# Mutating a nanobody against a winged helix-turn-helix regulator

The target was a bacterial winged helix-turn-helix transcriptional regulator.

Target sequence: MRENGVVSIPAPTKPQLDAAARTFSLLATPVRLHLVALASEGEYDVGTLSELVGVSIATVSQHLSKLRLAGIISARREGRRQIYTVEDPHVIAMVEQILEHIAPDGTIAPDE

Starting nanobody, numbered sequentially along the chain: EVQLVESGGGVVQPGGSLRLSCAASGFSLSLNIMYWYRQAAGIERELIASIMGEVTTYYVDSVKGRFTISRDNSENTMYLQMNSLRAEDTGLYYCAKLAKSVVASLLQPPSDMGVWGQGTLVTVSS

Computed backbone of the complex, before any changes:
């Protein structure tokens, strides 16, 4: 069955291109991508993220600051803990698509 | 449709071994902390083991040294190897996924879980 709808991407503005490039630049670091993927799945404090990613709390905090400043990840205080999550469904969908397409060994996985 | 399906339960003699499986679908095990609970008759579900990342685990004291939690991310399946089984290990064993709105940690009460499997029965009797 063929839908005769071709979705064309409207021409982007320069500010759109600059902002999008900055976002991809932030996600081009494996540690930051991993943090975003984890925070897309649930809510975590920095200690839990450090354990899950396998890097120091100081390193995770630096990456979380960059992601939060860019609006990619959200933070809230719960008692004495800072809790991180990704709330933007477009960020979640983007990360899911990329990781679903790449096999566990790093090769491009065929679509199902 | 997030689903968890336990298997591997059965009847075993004291001192025996069983390996339980928890097959997950609709989400990635590697991006979650995963939990095993057990429920003996007339008792609330008890957290017995959990796993975070590749090597960070929790075990309740009564199973420490006898049970081993592990996972295979390529099969999206978690395991519980149960050795040196005792009569008090008899019960229904559940794997569980935390509710998304709950802050994740290695120790969680059962009320914080969002998804349960149907359980697999382990009976230790002689």
């Amino acid at each position: 069955m063929r839908e005769n709808g071709v979705v064309s991407i409207p021409a982007p503005t320069k500010p759109q291109l600059d902002a999008a490039a900055r976002t991809f630049s932030l996600l081009a670091t494996p540690v930051r991508l991993h943090l975003v993927a984890l925070a897309s799945e649930g809510e975590y404090d920095v200690g839990t993220l450090s354990e899950l990613v396998g890097v120091s709390i100081a390193t995770v905090s630096q990456h979380l600051s960059k992601l939060r400043l860019a609006g990619i990840i959200s933070a809230r205080r719960e008692g004495r803990r800072q809790i991180y999550t990704v709330e933007d469904p477009h960020v979640i969908a983007m990360v899911e698509q990329i990781l679903e397409h790449i096999a566990p060994d790093g090769t491009i996985a065929p679509d199902e | 449709e997030v689903q968890l399906v336990e298997s591997g339960g059965g009847v075993v003699q004291p001192g025996g071994s069983l390996r339980l499986s928890c097959a997950a679908s609709g989400f990635s095990l590697s991006l979650n902390i995963m939990y095993w609970y057990r429920q003996a008759a007339g008792i609330e579900r008890e957290l017995i083991a959990s796993i975070m990342g590749e090597v960070t685990t929790y075990y309740v004291d009564s199973v420490k040294g006898r049970f081993t939690i592990s996972r295979d991310n390529s099969e999206n399946t978690m395991y519980l190897q149960m050795n040196s089984l005792r009569a008090e290990d008899t019960g229904l064993y559940y794997c569980a996924k935390l509710a998304k709105s709950v802050v994740a940690s290695l120790l969680q009460p059962p009320s914080d879980m969002g998804v349960w499997g149907q359980g697999t029965l382990v009976t230790v009797s002689s």

All structures and binding outcomes described here were computed, not measured.

1. With L31V+G53L+K100R, computed binding went down sharply. In the starting binder, L31 in CDR1 lay against target A37, L38 and E41, while K100 in CDR3 hydrogen-bonded to the backbone of target S40. G53 in CDR2 only grazed the target. The mutant could not be placed reliably, so the effects of the three mutations could not be separated. The starting design remained the parent.

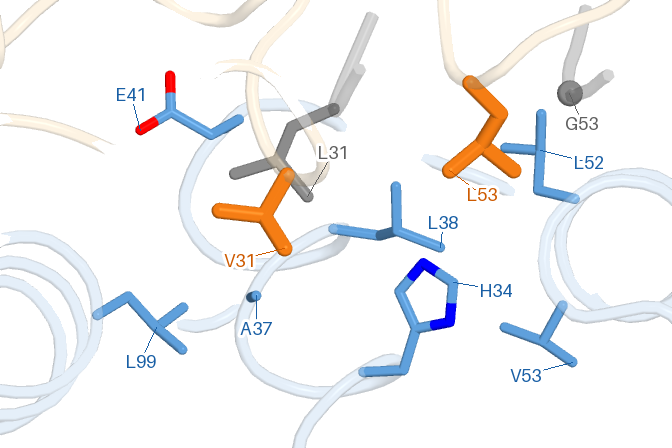
L31V and G53L are shown near target A37, L38, E41 and L52, with old side chains gray, new ones orange and target residues blue. Each close-up shows one of several predicted models, with close polar atoms joined by dashes; the discussion ignores those that don't recur across predictions.

2. S28R came out ahead in the prediction. The CDR1 serine had made no consistent contact, whereas arginine rested against target L99 and hydrogen-bonded to its backbone. Its greater reach probably explained the gain, since arginine combines a stem that can lie along a leucine with a tip that donates hydrogen bonds. This design became the parent.

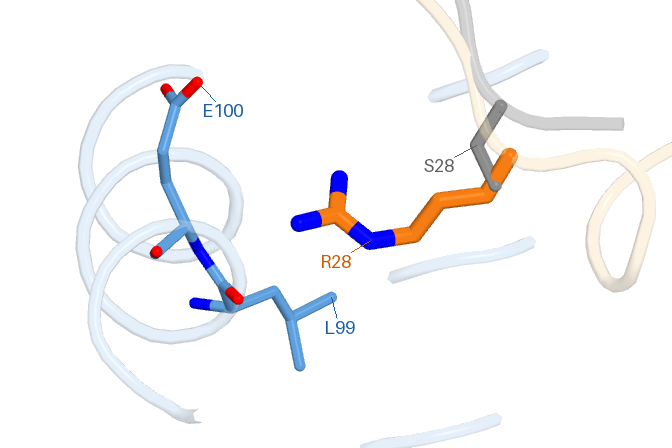
S28R is shown beside target L99 and E100.

3. R28K+S101I+A104V made the modelled interaction much weaker. It replaced the arginine that had reached target L99, along with A104 in CDR3, which had paired backbone to backbone with target E43 and touched target Y44. A branched valine may have crowded that close approach, but there was no dependable structure in which to check. The parent was kept.

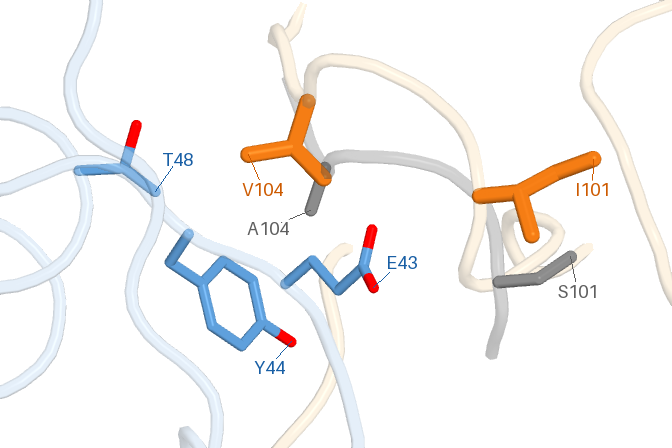
A104V and S101I appear with target E43, Y44 and T48.

4. S101N left computed binding essentially unchanged. Serine and asparagine both merely brushed target E43, suggesting that this CDR3 position had little preference between two small polar groups. The parent stayed as it was.

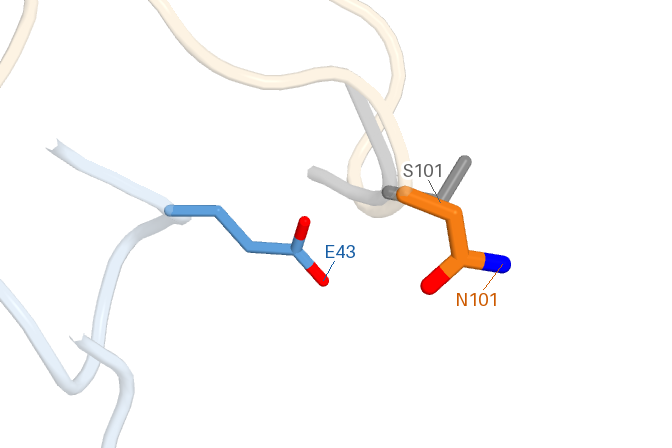
S101N is shown next to target E43.

5. G53N+A99P fell far behind in the prediction and was dropped. In the parent, G53 had skimmed target E51 and L52, and the binder's A99 in CDR3 had no regular partner. Removing a glycine and adding a proline both restrict a backbone, but the mutant's placement was too uncertain to reveal a cause.

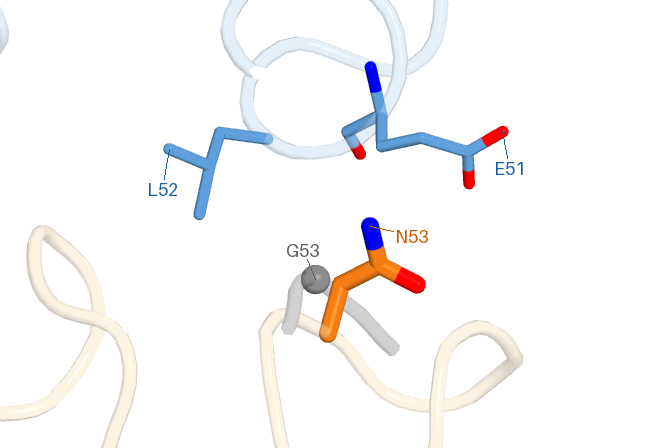
G53N is overlaid on the parent's pose, near target E51 and L52.

6. The modelled interaction got weaker with K100T+S101H. Histidine gained a hydrogen bond to target E43, but threonine lost both the lysine's bond to the target S40 backbone and its contact with target E41. The long, positive lysine seemed to be worth more on this acidic surface than the new bond. Neither mutation was kept.

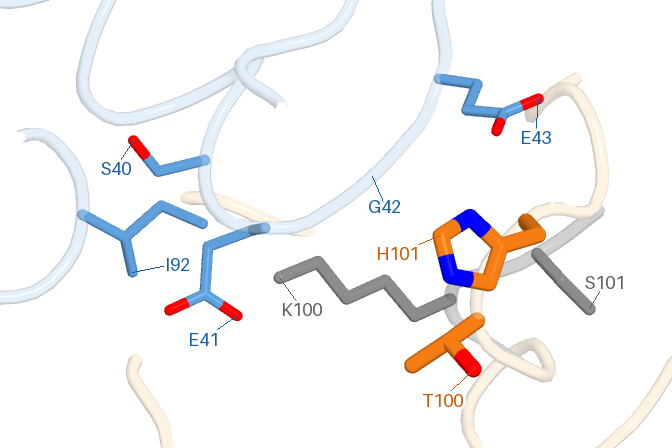
K100T and S101H are shown with target S40, E41, G42 and E43.

7. For R28F+L31T, computed binding dropped steeply, and the parent was retained. Phenylalanine could not supply arginine's side-chain hydrogen bond to target L99, and threonine offered less nonpolar surface than leucine to target A37 and L38. Either loss could have mattered, as the prediction settled on no clear arrangement.

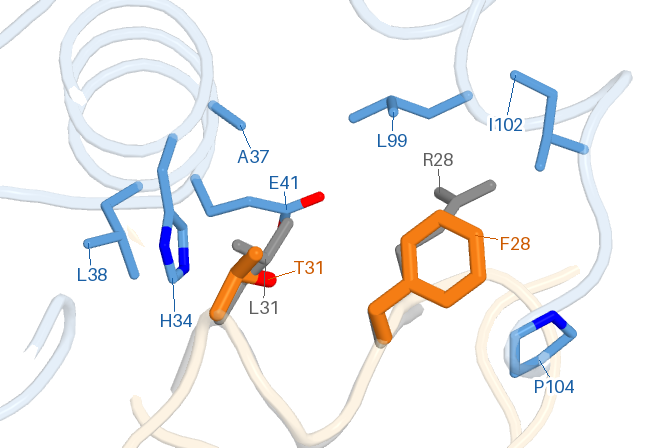
L31T and R28F appear among target A37, L38, E41 and L99.

8. L31V+G53K came out far behind in the prediction and was discarded. No trustworthy complex emerged. As in design 1, it shortened the leucine facing target A37 and L38 while placing a large side chain near target L52. The two designs thus shared two possible causes and isolated neither.

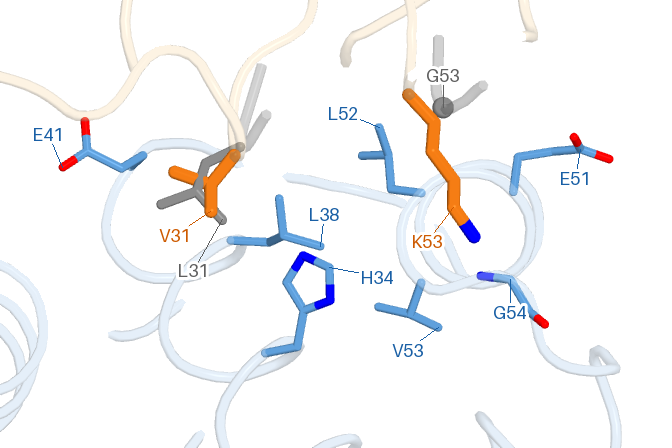
L31V and G53K are shown with target L38, E41, E51 and L52.

9. Computed binding went up with G53N+S101N+G114D. Where glycine had hardly met the target, N53 hydrogen-bonded to the backbone of target E51. N101 stayed at the fringe of target E43, and binder position 114 made no lasting contact before or after. The new bond was a plausible source of the gain, especially as S101N alone had been neutral, but an indirect effect of D114 could not be excluded. All three mutations passed into the new parent.

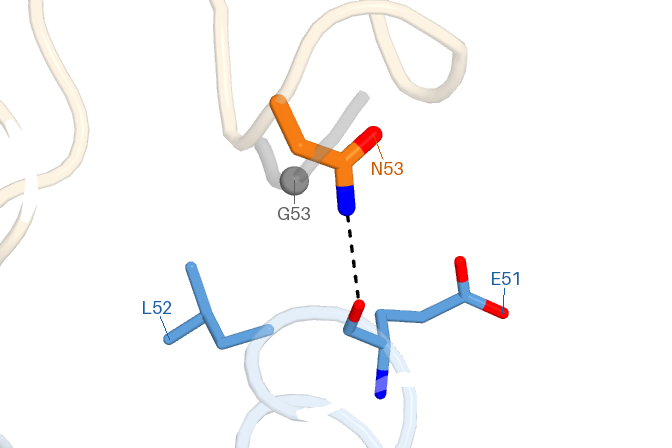
G53N is shown beside target E51 and L52.

10. V102T+A104D greatly weakened the modelled interaction and was not carried forward. The parent's V102 had been peripheral, whereas A104 had sat against target Y44 and bonded to the backbone of target E43. Aspartate there would bring extra bulk and a negative charge close to a glutamate. That explanation remained tentative, with two residues changed and no reliable structure.

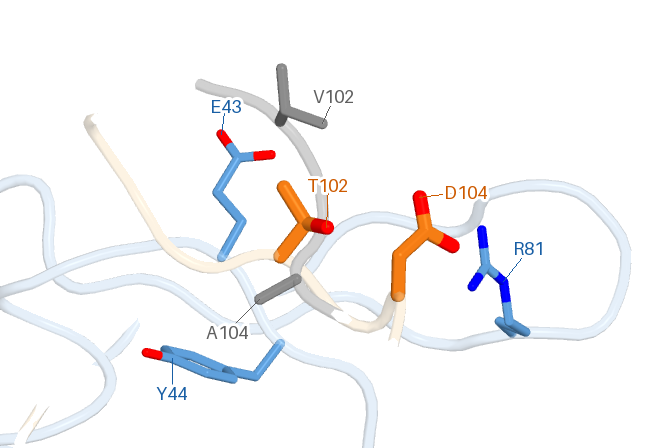
A104D and V102T are overlaid on the parent's pose, near target E43, Y44 and R81.

11. M52S sent computed binding down sharply. The CDR2 methionine had spanned T48, E51 and L52 on a target helix, but serine touched only the last of these. The hydrogen bond from binder T56 to target E51 also disappeared. Binder R28 regained its bond to the target L99 backbone, which did not compensate. This single mutation suggested that a long nonpolar side chain both covered the helix and steadied nearby contacts. The parent kept M52.

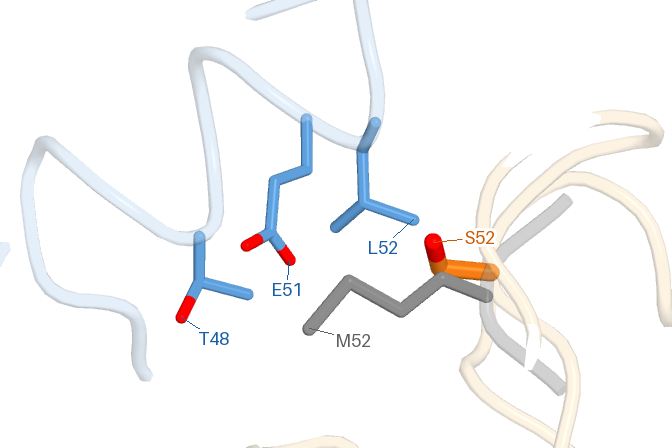
M52S appears against target T48, E51 and L52.

12. F27R+M52L+V102G came out behind in the prediction. R27 formed a salt bridge with target E41, which phenylalanine had scarcely reached, and R28 again bonded to the target L99 backbone. However, the binder's new leucine held only target E51 and L52, losing T48. A poorer fit there, or a looser CDR3 with glycine at the marginal position 102, may have outweighed the added polar contacts. The parent was unchanged.

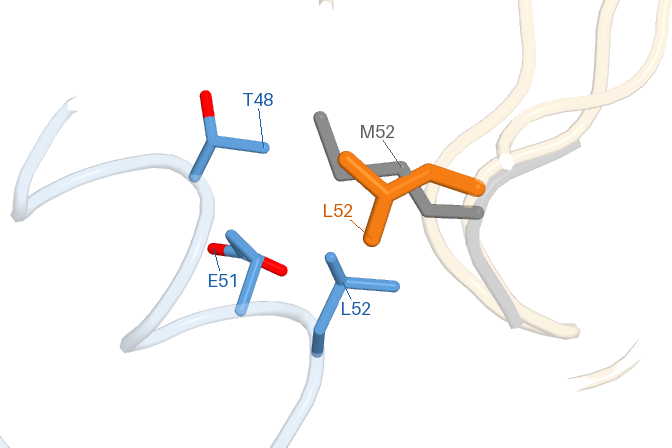
M52L is shown with target T48, E51 and L52.

13. With A99P+L106I, the modelled interaction got stronger, and this design became the parent. The contacts did not explain why: neither position engaged the target consistently, and binder M52 even lost its contact with target T48. Proline might have stiffened CDR3 in a useful shape, although its effect was not separated from that of L106I. The binder now carried both mutations from design 5, so their effect apparently depended on the surrounding sequence.

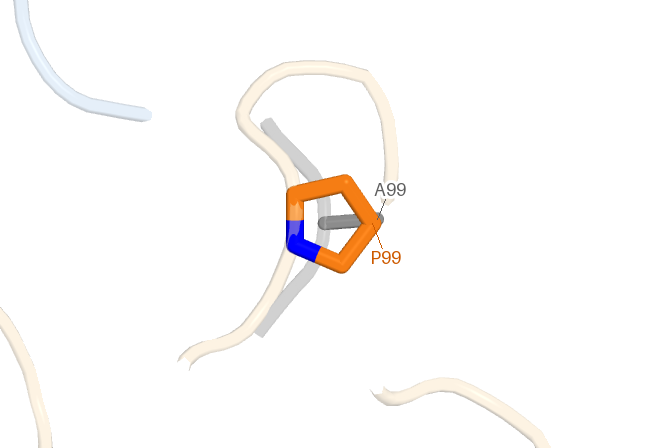
A99P is shown with no target residue close enough to be drawn.

14. N53K+K100N lowered computed binding by a wide margin and was rejected. In this parent, N53 bonded to the target E51 backbone, while K100 lay along target S40, E41 and G42 and bonded to the backbone of target V86. Asparagine was probably too short to replace that lysine, and lysine may have fitted poorly at binder position 53. The mutant had no well-defined position on the target to confirm either idea.

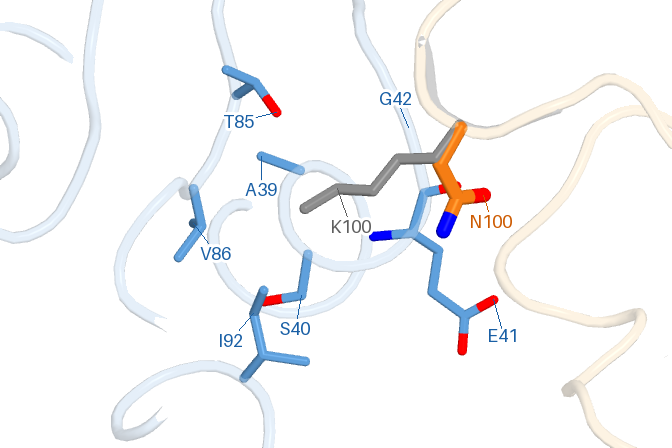
K100N appears among target S40, E41, G42 and V86.

15. N101R finished about level with the parent in the prediction and was not adopted. Despite its positive charge, arginine made only glancing contact with target E43, as asparagine had. Binder N53 picked up a hydrogen bond to the target L52 backbone without evident benefit.

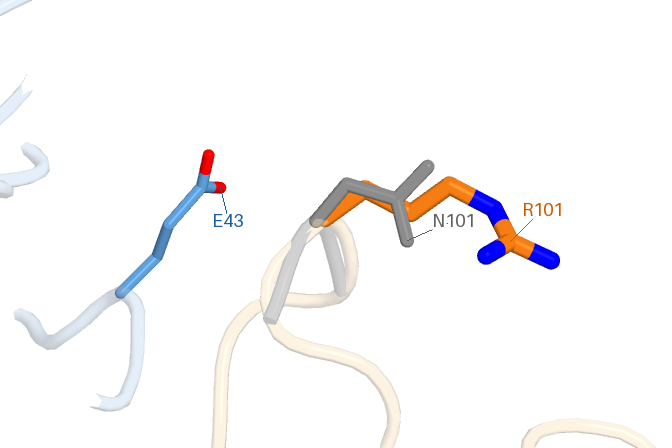
N101R is shown near target E43.

16. The modelled interaction became far weaker with S30T+L31I, so the parent stood. Isoleucine kept contact with target A37 and E41 but lost target L38 and the backbone hydrogen bond to target Y44. T30 also lost serine's faint contact with target L38. Elsewhere, binder I33 met target L52 and binder M52 left target E51. Branching close to the backbone at position 31 may have shifted the whole fit, though S30T could have contributed.

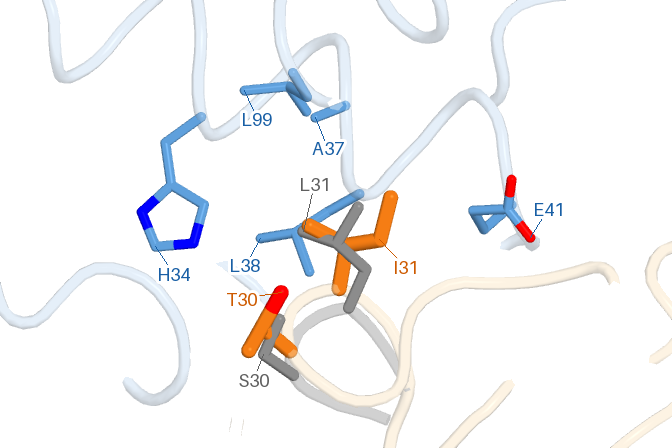
L31I and S30T are shown with target H34, A37, L38 and E41.

The best design overall was design 13, which came out far ahead of the starting nanobody in the prediction and had a confidently modelled interface. It carried S28R+G53N+A99P+S101N+L106I+G114D.

Final sequence: EVQLVESGGGVVQPGGSLRLSCAASGFRLSLNIMYWYRQAAGIERELIASIMNEVTTYYVDSVKGRFTISRDNSENTMYLQMNSLRAEDTGLYYCAKLPKNVVASILQPPSDMDVWGQGTLVTVSS

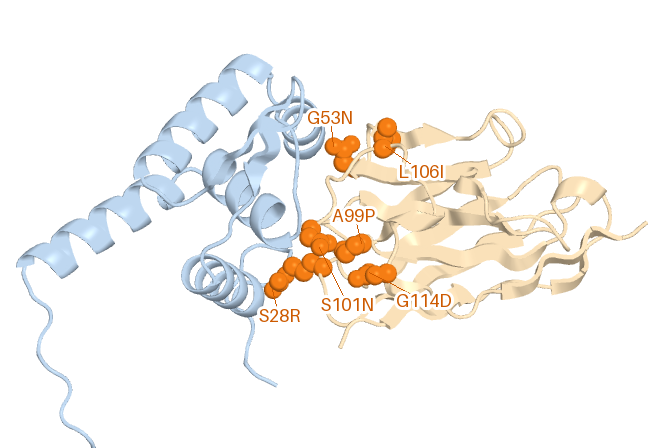
The whole final complex is shown with the target pale blue, the binder pale orange and side chains that differ from the start as orange spheres.

Against this target, the predictions favored close nonpolar packing combined with hydrogen bonds to the target's backbone. In CDR1, that meant a long arginine at 28 reaching target L99 and a leucine at 31 against target A37 and L38, supported by N32 bonding to target E41 and I33 touching target Y44. In CDR2, it meant methionine at 52 across target E51 and L52, with the small polar N53 and T56 bonding to target E51. In CDR3, it meant a long lysine at 100 along target S40 to G42, a nonpolar V103 against target E43 and I83, and a small alanine at 104 where the two backbones met.

The clearest thing to avoid was shrinking binder M52 to serine. Every design that replaced L31, K100 or A104 also lost computed binding, although each carried other mutations too. Extra polar contacts to the target's glutamates did not rescue designs that disturbed these core positions. The predictions favored keeping that core and building around it.